The target was an archaeal toxin of the RelE/ParE family, from a type II toxin-antitoxin system.

Target sequence: MAKIREILGDNISFEGHFNTVFDSLKENRQQQIINWVRNCKEGKTMAISSDRIKDLLGFILRFRDTNFRIILTKKKNEYFIALFLDKHKYYENERRKLGI

Starting minibinder: NYYEKPTKEDLEDLLETAFLILKSFKKEKDPKKRKRLFEFAANFVFFVFEKNKKLGDKEIKNEIFERFDELYKLAKKNGYKDLEKEFKKLIKER

In silico complex, binder last:
Amino acid sequence: MAKIREILGDNISFEGHFNTVFDSLKENRQQQIINWVRNCKEGKTMAISSDRIKDLLGFILRFRDTNFRIILTKKKNEYFIALFLDKHKYYENERRKLGI
Amino acid sequence: NYYEKPTKEDLEDLLETAFLILKSFKKEKDPKKRKRLFEFAANFVFFVFEKNKKLGDKEIKNEIFERFDELYKLAKKNGYKDLEKEFKKLIKER
Repeated sequence: MAKIREILGDNISFEGHFNTVFDSLKENRQQQIINWVRNCKEGKTMAISSDRIKDLLGFILRFRDTNFRIILTKKKNEYFIALFLDKHKYYENERRKLGI
Repeated sequence: NYYEKPTKEDLEDLLETAFLILKSFKKEKDPKKRKRLFEFAANFVFFVFEKNKKLGDKEIKNEIFERFDELYKLAKKNGYKDLEKEFKKLIKER
């Protein structure tokens, strides 16, 4: 946590479960996330943006061998980071209801 | 991953991301954080909408407009007037 604040500054909000899940990860995984946060700040990762909402960037990190994804979002100088467990089974069921 | 030519799976991942953000939005009580979460969710759906114009996937288009309907109702309920007008326009122009 302190390293992420060091990179992004004091104007960062953490989703309530982020710290608990992050602290439970192995050290190499924690470092991968920290490196990704740094790359996002430095503009080395592709941002998700839309002309319909100005000054808003989104970033996603997911690992193929895990059941979670991390979302970093920025508007102006304000950051929000969250970690979500993958609910893929629920989403798959919704997709099949559409008949595709 | 989510750049010039996203796959159907990439777009599905982004739509799921918007859903997860909206779940946090519904729990957030601080009005500033609550609006920011809404804008983040909308941002992902707008991105998927623009990329799907090229991909042309019918299932993704239907999911996008289901999200636009949900986002429209939430924007109206919460007084997010600029986004409410944007969603209304997109739904009308389907």

All structures and effects of sequence changes were inferred from computational predictions rather than measured.

In simulations of the complex, the L20F/S24Y mutant was predicted to bind as favorably as the starting design, which remained the reference, the best design so far. On the binder's first helix, F20 kept leucine's contact with target F84 and added Y90, while Y24 also settled against F84. The extra aromatic surface brought no evident benefit.

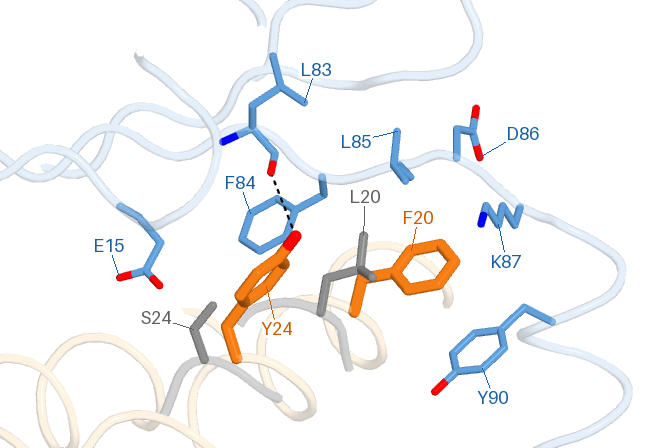
L20F and S24Y near target F84 and Y90, with old side chains gray, new ones orange and target residues blue. These views use one predicted model apiece and draw its polar contacts as dashes; the text counts only contacts that most of the models share.

Following Y3E and K32E, the target was predicted to be bound as well as before. The binder's loop residue 3 nearly let go of target M46, and residue 32, on helix 2, lost its salt bridge to target E78. Neither contact seemed essential.

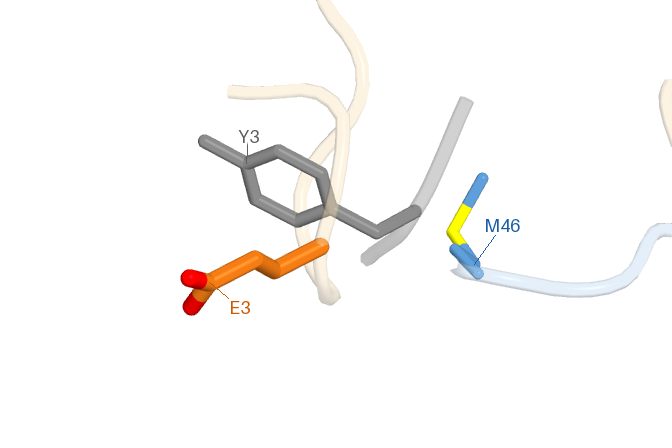
Y3E beside target M46.

When E12W went into the binder, predicted affinity held. This helix 1 glutamate had no stable partner, whereas tryptophan lay against target Y91, R95, L98 and I100. Losses elsewhere, including binder D13's backbone hydrogen bond to target R69, may have offset the new packing.

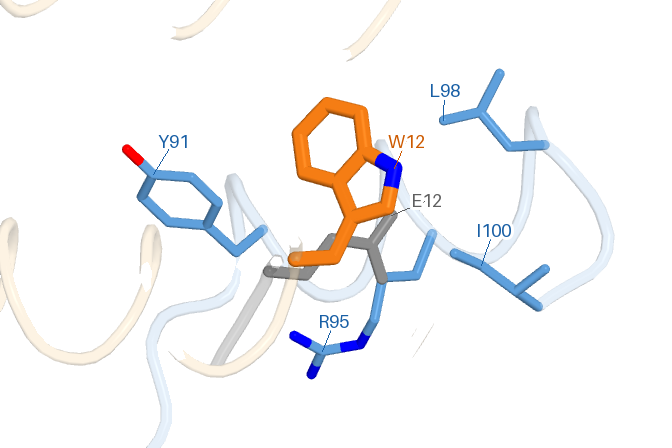
E12W with target Y91, R95, L98 and I100.

The E12D mutant was compared with the reference, and its modelled binding was judged equivalent. The shorter acid, like glutamate, made no lasting contact with the target. None of the substitutions so far was kept.

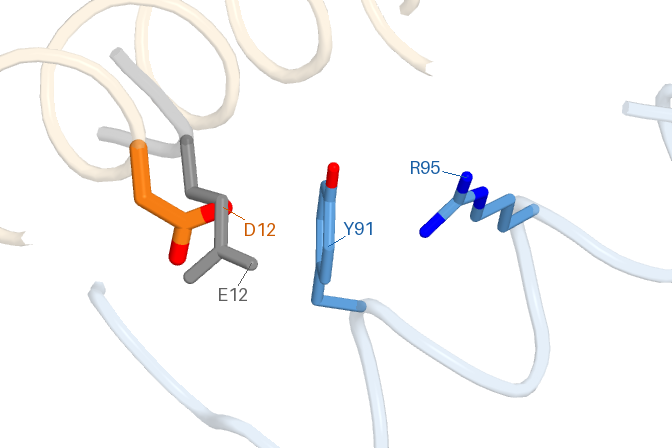
E12D near target Y91 and R95.

In simulations, the D13Y mutant was predicted to bind more favorably and became the reference. On helix 1, aspartate had formed a salt bridge with target R62. Tyrosine instead rested against target I60, R62 and R69, preserving the backbone hydrogen bond to R69. An aromatic ring can cover both a hydrophobic side chain and the long stem of an arginine, which may have outweighed the lost charge pair.

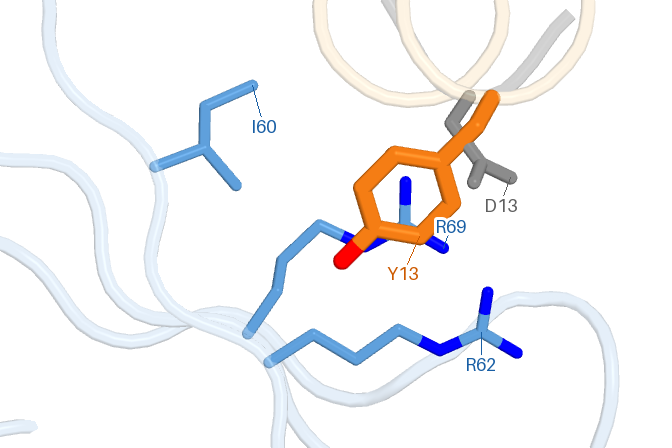
D13Y with target I60, R62 and R69.

After L20I and L37S, the target was expected to be bound about as well as by the reference, and the pair was dropped. Isoleucine preserved position 20's contacts with target R69 and F84. Serine, on helix 2, lost leucine's hold on target F80, but binder R36 picked up that ring, perhaps compensating.

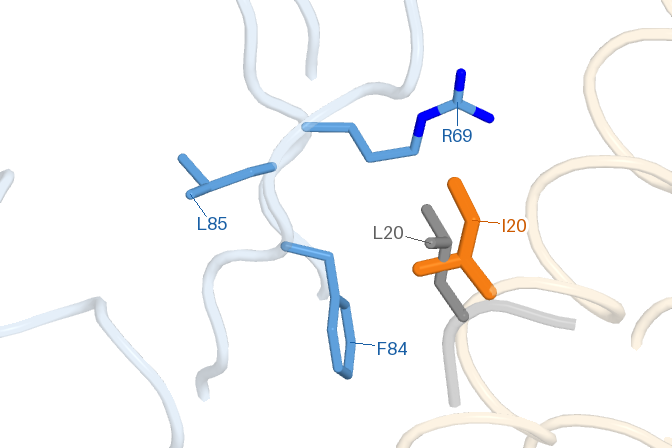
L20I near target R69, F84 and L85.

With F44V in the binder, predicted affinity rose, and the substitution joined D13Y in the reference. From helix 2, phenylalanine had touched target I48, I60 and I71, while valine reached only I48. Elsewhere, binder I21 gained contact with target I71, and binder K33 formed a hydrogen bond to the backbone of target F14. The smaller side chain may have let the helices sit more comfortably against the target's strands.

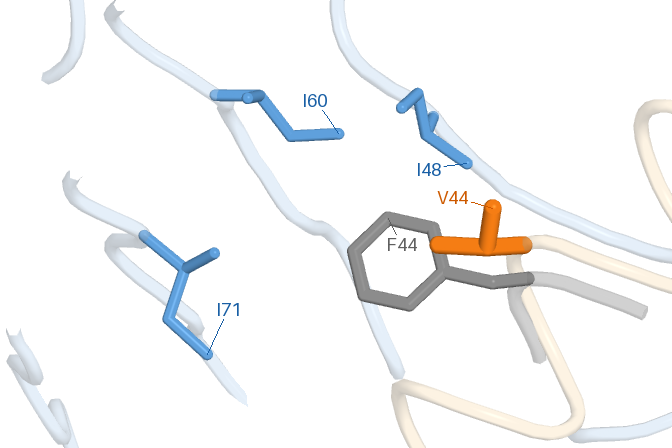
F44V with target I48, I60 and I71.

The N43L mutant's computed binding was judged equivalent to the reference's, so asparagine stayed. In helix 2, it had formed a hydrogen bond to the backbone of target S50. Leucine could not, but it extended the packing to target I48 and S50, apparently an even trade.

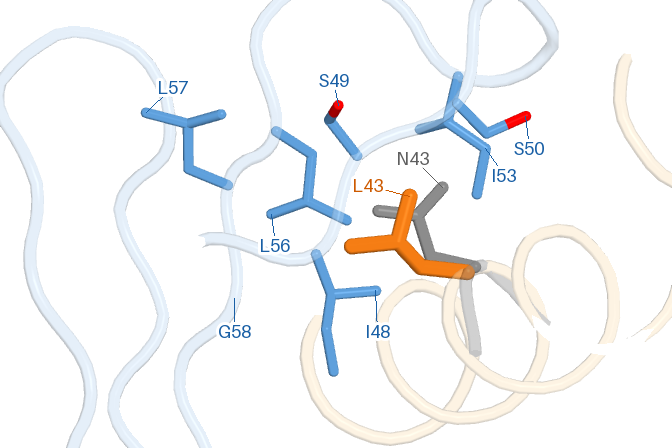
N43L among target I48, S49, S50, I53 and L56.

In the simulated complex, the E4D/I21F mutant was predicted to bind less favorably than the reference and was discarded. The shorter acid in the binder's loop only grazed target M46, which glutamate had leaned on. On helix 1, F21 kept isoleucine's contacts with target I71 and F84 and added T73, while binder L37 and F40 lost touch with target F84 and I48, respectively. The ring may have crowded the interface, although neither substitution was tested alone.

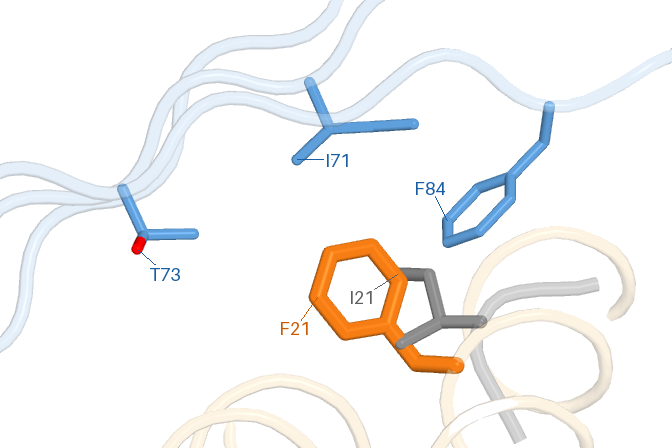
I21F with target I71, T73 and F84.

Following E4R and E86D, predicted binding matched that of the reference, which stayed in place. Binder residue 4 came away from target M46, and shortening the helix 4 acid broke its salt bridge with target R52. Tolerance of the M46 loss here hinted that I21F had been the costlier half of the previous pair.

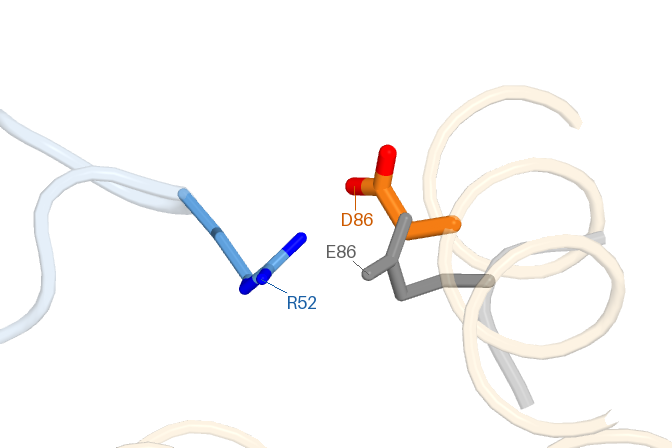
E86D beside target R52.

When Y3M and L90D were introduced, modelled affinity held, and neither was retained. Methionine gave up the tyrosine's contact with target M46. On helix 4, D90 replaced leucine's packing against target R52 with a salt bridge, consistent with arginine offering both a nonpolar stem and a charged tip.

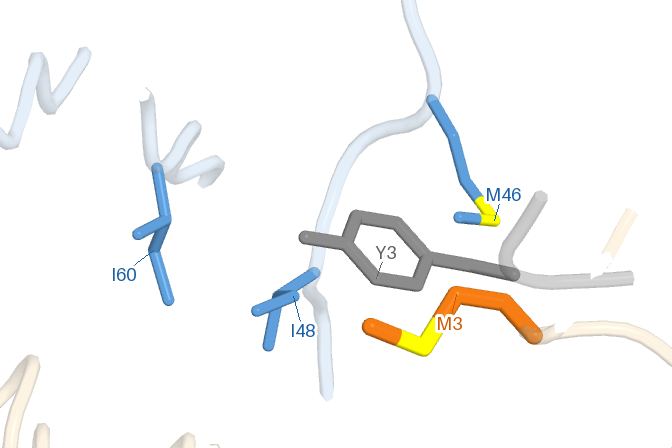
Y3M near target M46, I48 and I60.

Set against the reference, the E16D mutant was judged equivalent in predicted binding and left aside. The shorter helix 1 side chain kept a hydrogen bond to target H88 but lost the salt bridge to R69 and the packing against R69 and Y91. It also swapped one acidic target neighbor, D86, for another, E92. The contacts did not explain why these losses cost so little.

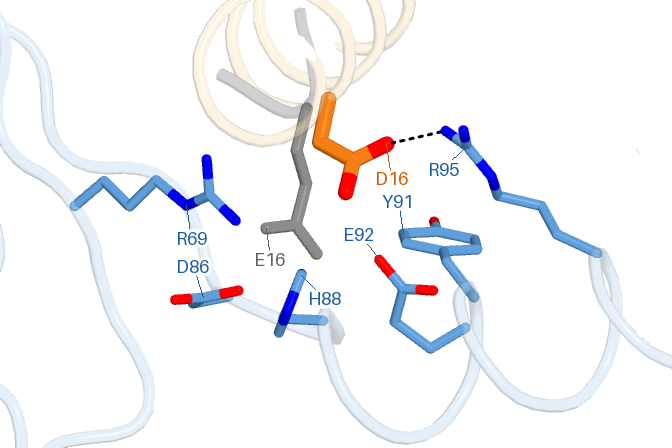
E16D with target R69, D86, H88, Y91 and E92.

In simulations, the L37I mutant was predicted to bind less favorably, so leucine stayed. Leucine had spanned target F80 and F84, whereas isoleucine reached only F80, and binder K33 lost its hydrogen bond to target F14. Serine had been tolerated here alongside L20I, before F44V, so the cause may have been an awkward fit of the β-branched side chain in this version of the interface.

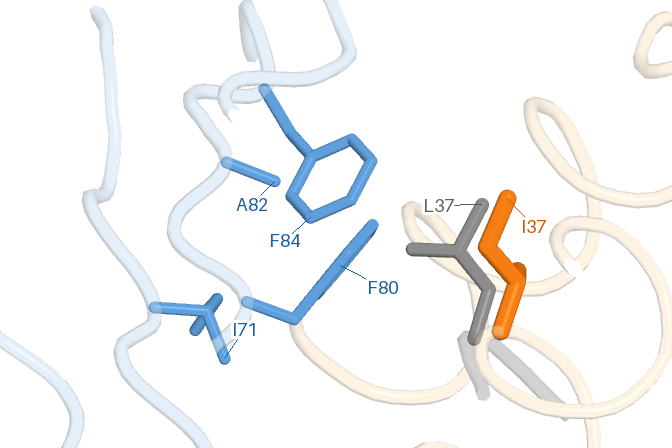
L37I near target I71, F80, A82 and F84.

After E66K, the target was predicted to be bound as well as by the reference. The helix 3 glutamate had only brushed target I100, and lysine found no regular partner, so reversing the charge probably had little to act on.

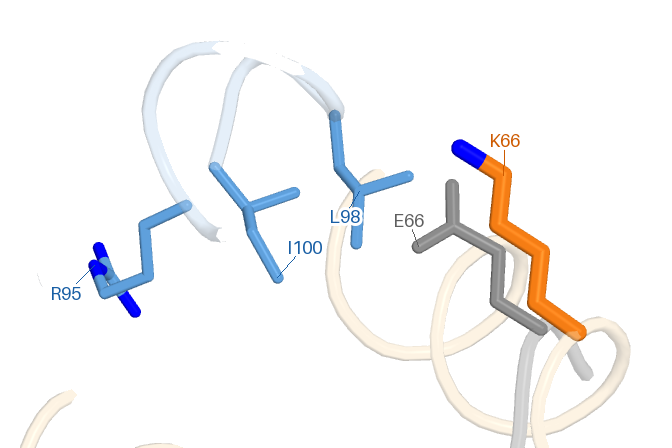
E66K near target R95, L98 and I100.

Putting E66F into the binder also left computed affinity level. Unlike glutamate, the ring nestled against target L98 and I100, but as with E12W, covering this patch gave no clear advantage. The reference kept E66.

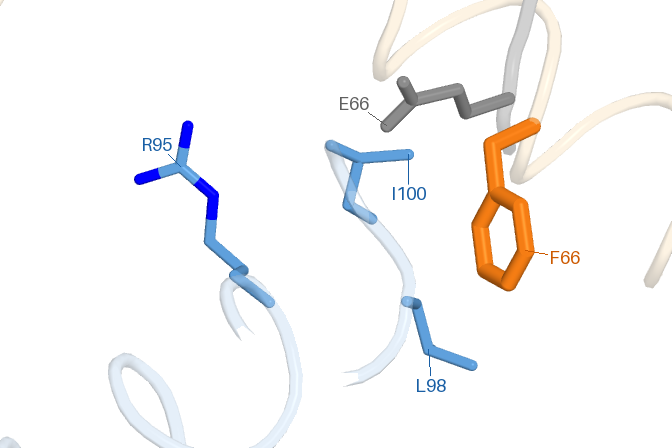
E66F with target R95, L98 and I100.

The A42S mutant was weighed against the reference, and its predicted binding came out equivalent. Both small side chains merely skimmed target I53 from helix 2, and the added hydroxyl found no hydrogen bond on the target. Alanine was retained.

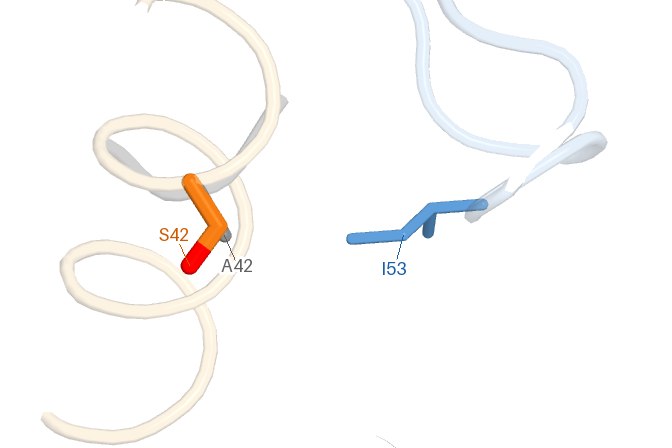
A42S beside target I53.

In simulations of the complex, the Y13D/I21A mutant was expected to bind more favorably and became the reference. The restored D13 traded aromatic packing for salt bridges with target R62 and R69, keeping the backbone hydrogen bond. A21 lost target I71 but still touched F84, while binder L20 regained F84 and binder N43 gained a hydrogen bond to the backbone of target I48. Since tyrosine had earlier beaten aspartate, relief of crowding at position 21 was a plausible explanation, but the two effects were not separated.

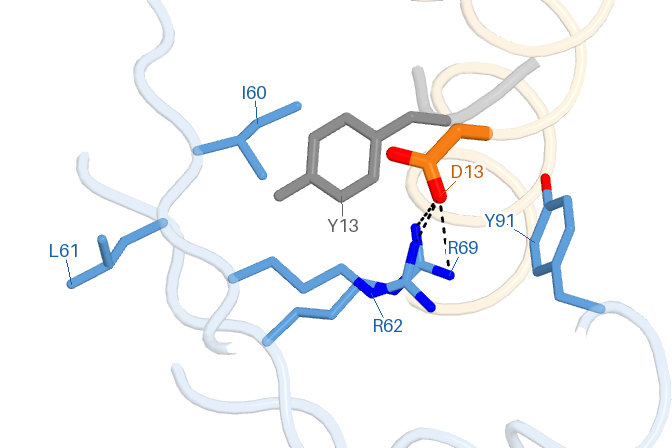
Y13D with target I60, R62 and R69.

That mutant was the best design overall. It differed from the start only by I21A and F44V, and was predicted to bind far better.

Final sequence: NYYEKPTKEDLEDLLETAFLALKSFKKEKDPKKRKRLFEFAANVVFFVFEKNKKLGDKEIKNEIFERFDELYKLAKKNGYKDLEKEFKKLIKER

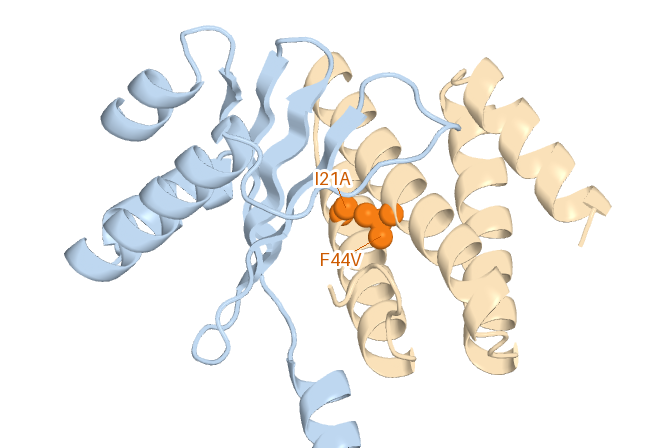
The final complex, with the target pale blue, the binder pale orange, and the side chains of binder A21 and V44 as orange spheres.

The predictions favored a binder that laid helices 1 and 2 across the target's hydrophobic strands without overfilling the interface. Binder L20 and L37 covered target F84, with L37 also reaching F80, while binder F40 covered target I60 and I71, and binder F46 and F47 met the target loop from I48 to I53. Among these larger side chains, smaller nonpolar ones were preferred at two positions: valine at 44 and, less certainly, alanine at 21.

Around that core, binder position 13 engaged target R62 and R69 as either tyrosine or aspartate, with aspartate in the best combination. Binder N43 hydrogen-bonded to the target's loop backbone, though leucine did as well. The predictions argued against phenylalanine at 44, isoleucine at 37 and probably a bulky ring at 21. They were largely indifferent to added aromatics at 12 and 66, and to losing the salt bridges at 32 and 86.